The target is lipid A 3-O-deacylase from Gemmatimonas: MMRIKRGTQVLAVSVGAMVAPTPAVAQPQLLRGSALQWQVALSDAVSTRTASHNEFIDGDFSTVAVQVAKPLVRWRGATFSWLVEIQPVIRVLSGAPPERVPTLANDPAEAGNPERLARYSLRRSVGVGIAPFGAEAQMPLAAHTHLIVNVTSGGAWFSQVVPYGKATQANFTVAPGVAFQQDVGSQSAMAVGYALHHLSNASMGGANPGMNSHLLFLRWTRKR

The starting design is a 90-residue minibinder: MDDIDAMLIGLEAFLDLLEDMDKDPRHAELRRKAKALLREMIAINKEYKALGEPSEEEFEEFKRKARETMKRLFEVMGPLIPAVFFGDDD

Modelled complex:
């Protein structure tokens, strides 16, 4: 299909910008019976900000992810996989930027309630995540090196509201990412990458400041 | 990255993958349900984005529709993932 779907189009355009131009192969090849690729990733934020106004949050975001990739299509030398991710532990430190903390002058009901006001202080939460709506492209750069472009999406659930205030404990997540992957044996690979992790309640709470975390990650892949 | 745009990027990328990639008849019904729910979720987000400055009633309706649709989508994904990932024996 020449209409490359929007998600595949985003991945393919990113690859095209990173590799030498070549004539397009006309048809994608379906991969049946492909072996699963199991992956473990450790991620840590170098910066966190609100999504709504890009305001600095003096916090952190770190997680362990387990991923399974099912290769489904080969197209123009790239392999496209369904990527399913679970995050058995997410650790977040979040709170309101100073200008978003309620005061008796601007929001007396919120500021006057100690339990509600406490939701704006910098505080830790633990969570879990499930991101079953993922896609990954693996593009060869050399015999044992690949460029990875992916998007994961799903939900995350935390012990406290995230990032603060009138937000929610349950959040939608989407994380586009890019990585370099190096084969490190006949059955394994390692990747170092970056992801922009977007977390929001999709306006399902009293407020939706959201949280964008700039993650660096290290990933191990077991190939079969 | 804007909230609605981020959600649309993830949903549309995944829907594209499903539409183009798997033709196995063993899970065709689950796959059809997932695609229909993904399209519904995309439409809900696009309709909400088109409102610009939604009223409180419009916001509550968006929340209700999105929650219900996402619950149904996760219910389909539970059996669909094992069928696609572990049911392949060719």
């Amino acid at each position: 299909m020449m209409r490359i779907k929007r998600g595949t189009q985003v991945l393919a355009v990113s690859v095209g910008a990173m590799v030498a131009p070549t004539p397009a192969v006309a048809q994608p090849q379906l991969l049946r019976g492909s072996a699963l690729q199991w992956q473990v990733a450790l991620s840590d934020a170098v910066s966190t900000r609100t999504a709504s106004h890009n305001e600095f949050i003096d916090g952190d975001f770190s997680t362990v992810a387990v991923q399974v990739a099912k290769p489904l299509v080969r197209w123009r030398g790239a392999t496209f996989s369904w990527l399913v991710e679970i995050q058995p532990v997410i650790r977040v430190l979040s709170g309101a930027p100073p200008e978003r903390v309620p005061t008796l002058a601007n929001d007396p009901a919120e500021a006057g309630n100690p339990e509600r006001l406490a939701r704006y202080s910098l505080r830790r939460s633990v969570g879990v995540g499930i991101a079953p709506f993922g896609a990954e492209a693996q593009m060869p750069l050399a015999a044992h090196t690949h460029l990875i472009v992916n998007v994961t999406s799903g939900g995350a659930w935390f012990s406290q509201v995230v990032p603060y205030g009138k937000a929610t404990q349950a959040n939608f997540t989407v994380a586009p990412g890019v990585a370099f992957q190096q084969d490190v044996g006949s059955q394994s690979a390692m990747a170092v990458g970056y992801a922009l992790h977007h977390l929001s309640n999709a306006s399902m709470g009293g407020a939706n400041p959201g949280m964008n975390s700039h993650l660096l990650f290290l990933r191990w892949t077991r190939k079969r | 990255m804007d909230d609605i745009d981020a959600m649309l990027i993830g949903l549309e990328a995944f829907l594209d993958l499903l539409e183009d990639m798997d033709k196995d008849p063993r899970h065709a019904e689950l796959r059809r349900k997932a695609k229909a729910l993904l399209r519904e979720m995309i439409a809900i987000n696009k309709e909400y984005k088109a409102l610009g400055e939604p009223s409180e009633e419009e916001f509550e309706e968006f929340k209700r529709k999105a929650r219900e649709t996402m619950k149904r989508l996760f219910e389909v994904m539970g059996p669909l993932i094992p069928a696609v990932f572990f049911g392949d024996d060719d």

The site lies mostly on the target's β-strands. Binder helices 1 and 3 cover a hydrophobic surface around target Trp82 and Phe133, while the binder's N-terminal end meets the more polar His198, Ser200 and Asn208. All structures and binding effects described here are computed rather than measured. Each design mutates the template, the best sequence up to that point.

## Design 1

Leu17Glu with Lys63Arg makes predicted affinity fall sharply. In the template, binder Leu17 rests against target Leu72, Ser81, Trp82 and Ala135, and binder Lys63 against target Met204. The variant has no reliable pose. Burying a charge at position 17 is the likelier cause, though neither mutation is tested alone.

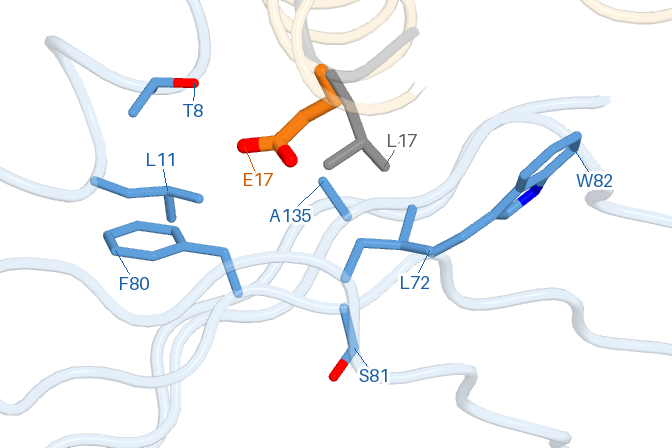
Leu17Glu overlaid on the template's pose, with the old side chain gray, the new one orange, and target residues including Leu72 and Trp82 blue. Each close-up shows one of several predicted models, with close polar atoms joined by dashes; the discussion ignores those that don't recur across predictions.

## Design 2

With Leu18Val and Tyr48Asn, predicted affinity falls. Binder Leu18 contacts target Trp82, whereas Tyr48, on helix 2, has no consistent target partner. No dependable pose emerges. Valine may not reach the indole, or losing tyrosine may loosen the binder's fold.

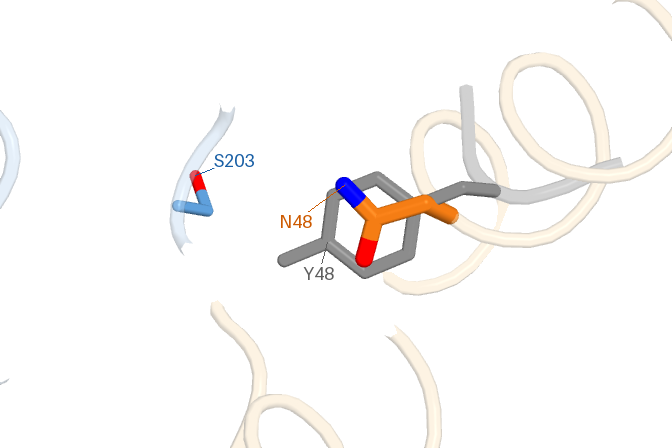
Tyr48Asn overlaid on the template's pose, near target Ser203.

## Design 3

Pairing Asp3Ile with Leu17Gln brings a steep fall in predicted affinity. Binder Asp3 hydrogen-bonds to target His198, Ser200 and Asn208, which an isoleucine side chain cannot do, and glutamine puts a polar group in Leu17's hydrophobic seat. Either could explain why the variant cannot be placed with confidence.

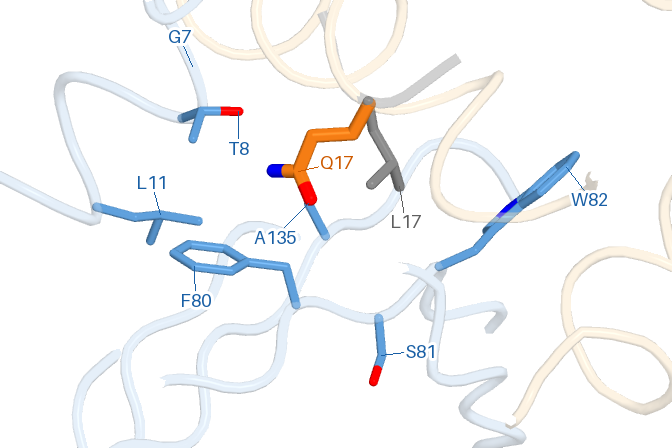
Leu17Gln overlaid on the template's pose, by target Phe80, Trp82 and Ala135.

## Design 4

Met7Val lowers predicted affinity. The methionine, on helix 1, lies against target Phe172. The variant's pose is uncertain, but a shorter, β-branched side chain probably reaches the ring less well and suits the helix less.

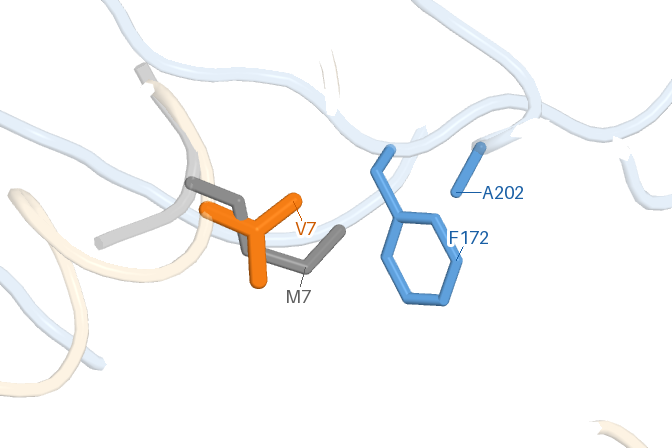
Met7Val beside target Phe172 and Ala202.

## Design 5

When Phe14Val and Met21Arg come together, predicted affinity plunges. Binder Phe14 meets target Trp82 and Phe133, and binder Met21 meets target Leu72. No clear pose remains. Lost aromatic surface and a new charge beside leucine may both contribute.

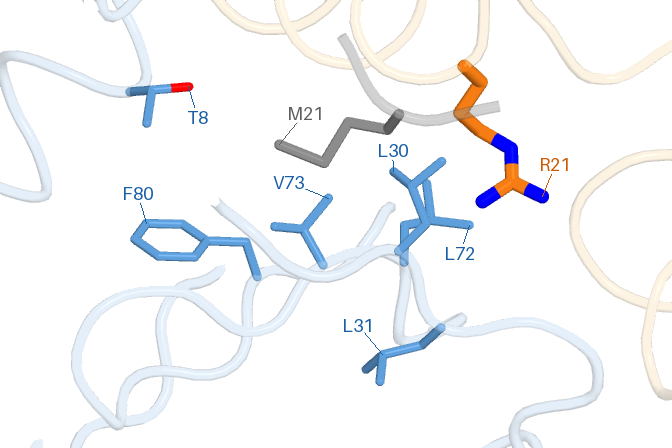
Met21Arg overlaid on the template's pose, near target Leu30, Leu72 and Val73.

## Design 6

Phe14Tyr causes a large fall in predicted affinity. It adds only a hydroxyl to the ring that contacts target Trp82 and Phe133, yet the binder no longer finds a definite pose. This spot may lack room or a hydrogen-bond partner for the hydroxyl.

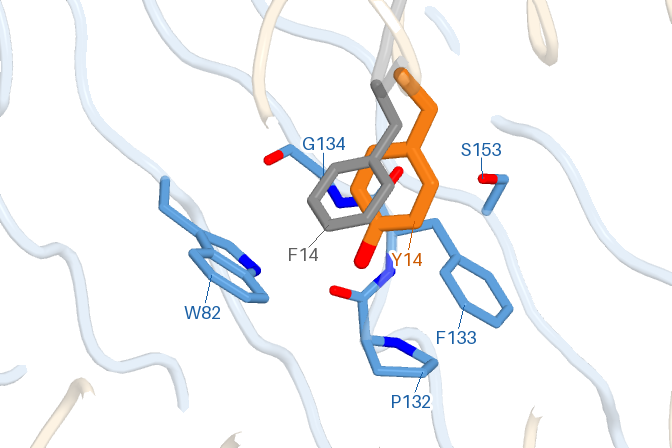
Phe14Tyr overlaid on the template's pose, by target Trp82, Pro132 and Phe133.

## Design 7

With Phe85Met, predicted affinity falls far below the template's. Phe85, on helix 3, nestles among target Leu36, Val68, Lys70, Trp82 and Val84. The variant has no trustworthy pose, suggesting that a flexible hydrophobic chain cannot replace the broad, rigid ring.

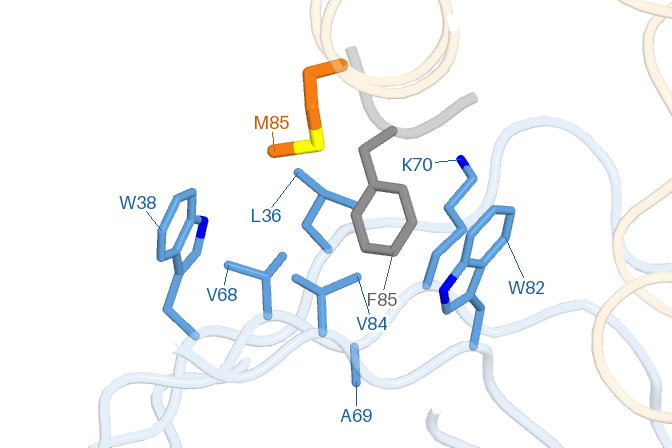
Phe85Met overlaid on the template's pose, among target Leu36, Val68, Trp82 and Val84.

## Design 8

With Asp16Gly and Lys23Gly, predicted affinity rises sharply. Binder Asp16 contacts target Lys5 and hydrogen-bonds to the backbone of Arg6 and Gly7, while Gly16 has no lasting contact. In the binder's loop, Lys23 grazes target Leu30 and Arg32, and Gly23 only Leu30.

The pose shifts: binder Ile9 and Ala13 reach target Val151, and binder Met1 gains a backbone hydrogen bond to target His198. Helix 3 gives up some contact with target Pro132 and Phe133. Releasing the target's N-terminal segment may let helix 1 settle onto the strands, but neither mutation can be credited alone. Both enter the template.

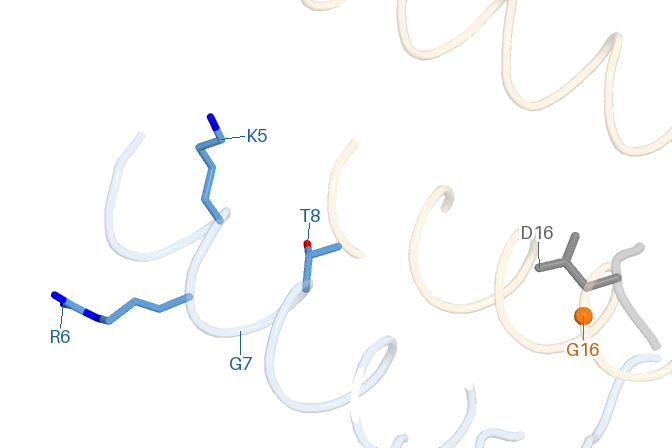
Asp16Gly beside target Lys5, Arg6, Gly7 and Thr8.

## Design 9

Asp5Ile sends predicted affinity steeply down. On helix 1, Asp5 only brushes target Lys5, and isoleucine finds no steady partner. The binder moves, bringing its Leu11 onto target Phe133 but taking its Met1 off target Leu196 and His198. That lost anchor may account for the fall.

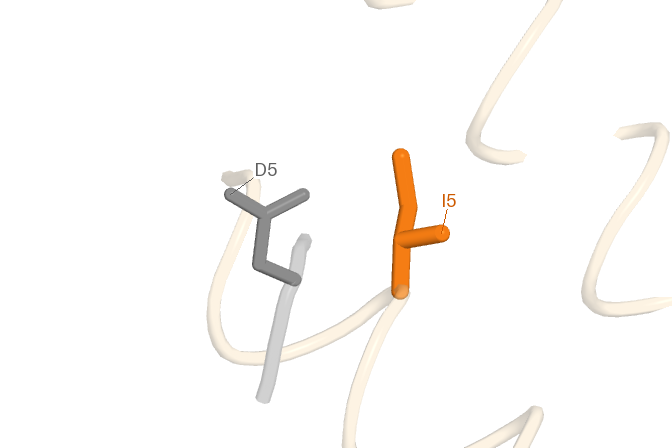
Asp5Ile, with the old binder laid onto the new pose and no target residue close enough to draw.

## Design 10

After Met1Gln, predicted affinity falls heavily. Binder Met1 lies against target Leu196 and His198, with a backbone hydrogen bond to the latter, and glutamine keeps none of this. Helix 1 also loses contacts with target Val151 and Val174, so the hydrophobic methionine seems to pin down this end.

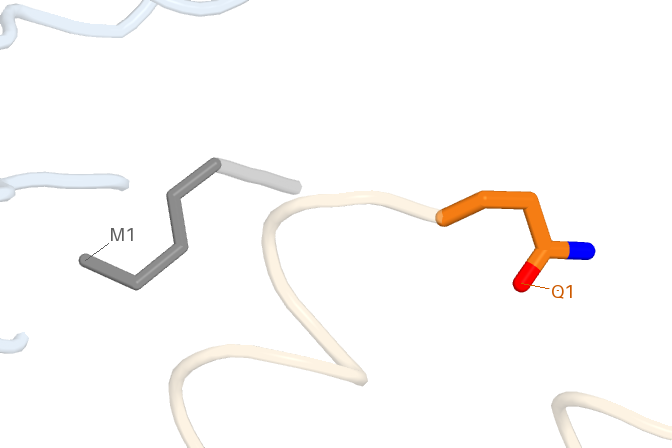
Met1Gln, with the old binder laid onto the new pose and no target residue within drawing range.

## Design 11

Phe85Glu cuts predicted affinity severely. A carboxylate replaces the ring seated among target Leu36, Val68, Trp82 and Val84, and the pose becomes unreliable. Nearby target Lys70 apparently cannot compensate. As with methionine, losing the ring's packing is a plausible cause.

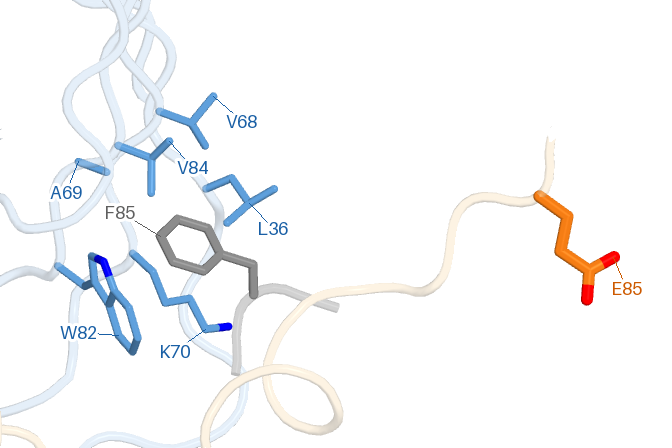
Phe85Glu overlaid on the template's pose, near target Leu36, Lys70 and Trp82.

## Design 12

Lys49Ile leads to a fall in predicted affinity. Lys49, on helix 2, makes only glancing contact with the target's own Met1, and isoleucine makes no stable contact. So small a difference does not explain the result.

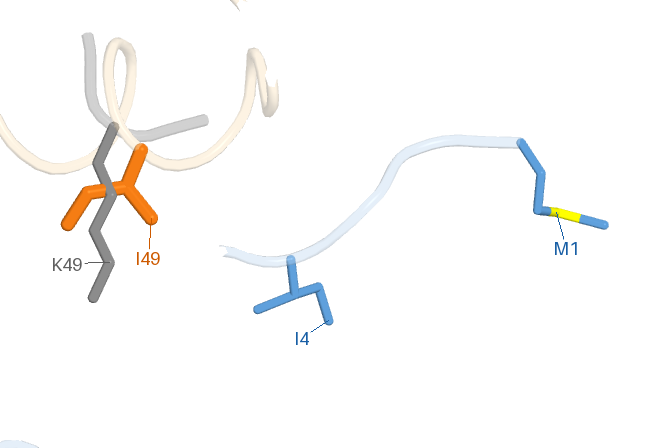
Lys49Ile near target Met1 and Ile4.

## Design 13

Phe74Leu raises predicted affinity and joins the template. Both side chains reach from helix 3 to target Phe133, and binder Asp88 gains a hydrogen bond to the backbone of target Gly33. The smaller leucine may let the helix sit more comfortably while keeping its hydrophobic contact.

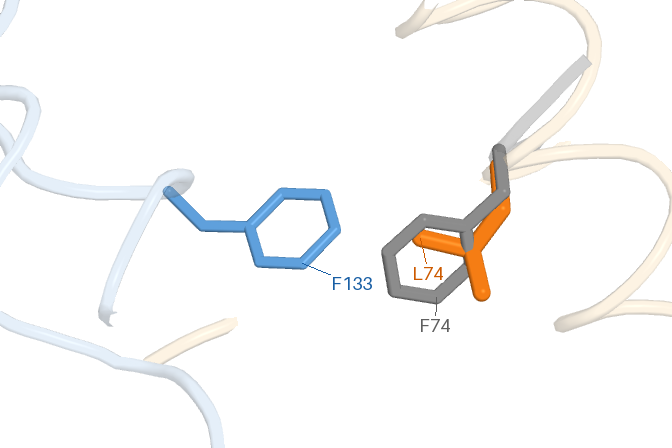
Phe74Leu beside target Phe133.

## Design 14

With Ala13Leu, predicted affinity drops a long way. Either side chain touches target Val151, but the pose changes with leucine. Binder Met21 gains target Leu30, while binder Met1 loses its contact with target Pro176 and its backbone hydrogen bond to Asn212. Binder Asp88's bond to target Gly33 also goes. The extra bulk probably levers helix 1 out of place.

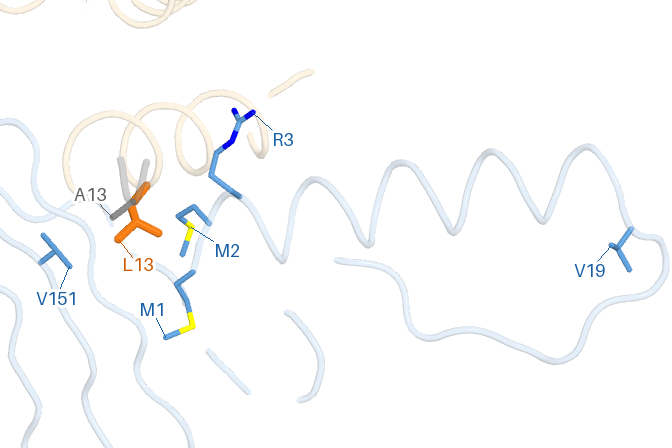
Ala13Leu with target Val151, Val19 and Met1 to Arg3.

## Design 15

Gly10Met makes predicted affinity fall. Binder Gly10 skims target Val151, Ser153 and Val174, whereas methionine packs against Phe133, Ser153 and Val174. In the altered pose, binder Lys63 hydrogen-bonds to the backbone of target Ser203, but binder Ile9 and Ala13 leave target Val151. The new contacts appear to cost helix 1 its close approach.

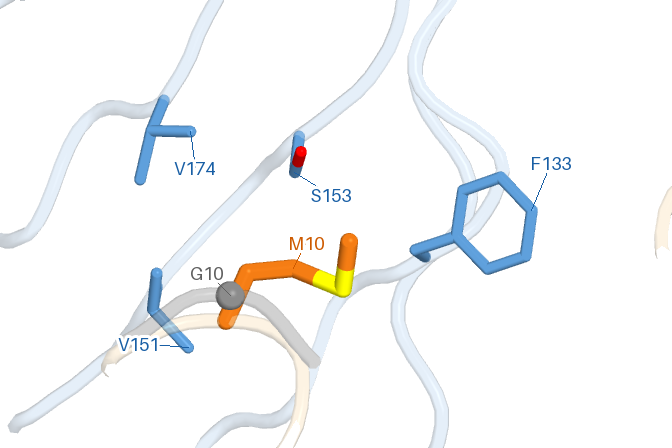
Gly10Met among target Phe133, Val151, Ser153 and Val174.

## Design 16

Asp20Leu brings a rise in predicted affinity and is carried forward. On helix 1, Asp20 contacts only target Val73, while leucine also reaches Trp75 and Phe80, a nonpolar patch that should suit it better than a carboxylate. As the pose adjusts, binder Asp89 takes over Asp88's salt bridge to target Lys70. Binder Asp88 also loses target Gly33, and binder Met1 loses target Pro176.

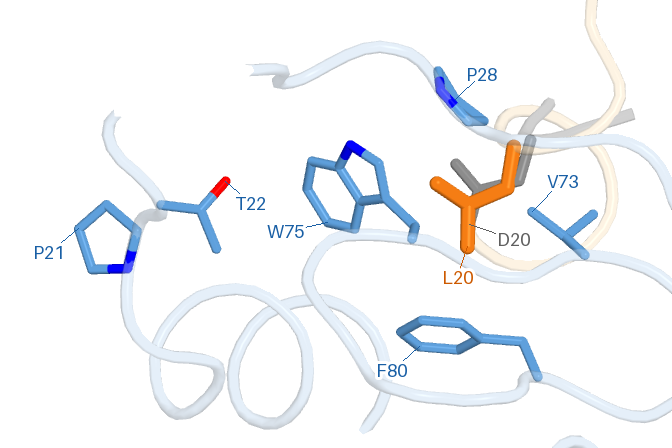
Asp20Leu beside target Val73, Trp75 and Phe80.

## Design 17

Asp2Ser leaves predicted affinity about level, and the template is unchanged. Binder Asp2 lightly touches target Ala51 and His198, and serine only His198, which fits a peripheral role for this loop position.

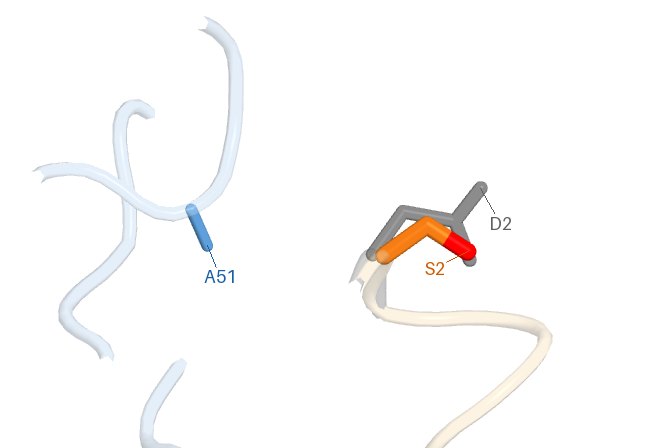
Asp2Ser near target Ala51.

## What the target favors

The best overall is design 16, which carries Asp16Gly, Asp20Leu, Lys23Gly and Phe74Leu. Its interface is confidently modelled, and its predicted affinity is far above that of the start.

Its sequence is: MDDIDAMLIGLEAFLGLLELMDGDPRHAELRRKAKALLREMIAINKEYKALGEPSEEEFEEFKRKARETMKRLLEVMGPLIPAVFFGDDD

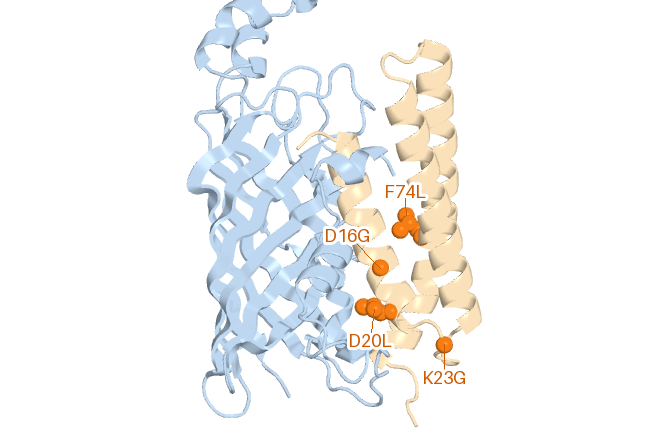
The final complex, with the target pale blue, the binder pale orange and side chains that differ from the start as orange spheres.

The predictions favor a closely fitted hydrophobic face over target Trp82 and Phe133. On the binder, that means phenylalanine at 14 and 85, where even tyrosine and methionine respectively fare much worse, and leucine at 74. Leu17, Leu18 and Met21 also look worth keeping, although they are mutated only in pairs. Binder Met77, Leu80, Ile81 and Val84 complete the cover of target Trp82 but are untested.

Around this core, the predictions favor binder Met1 against target Leu196 and His198, Met7 against target Phe172, and Leu20 against target Val73, Trp75 and Phe80. They prefer small residues at binder positions 10 and 13, where helix 1 runs close to the strands, and the glycines at 16 and 23 as a pair. They argue against polar or charged groups in the hydrophobic face, extra bulk beneath helix 1, and isoleucine in place of the binder's peripheral Asp5 or Lys49.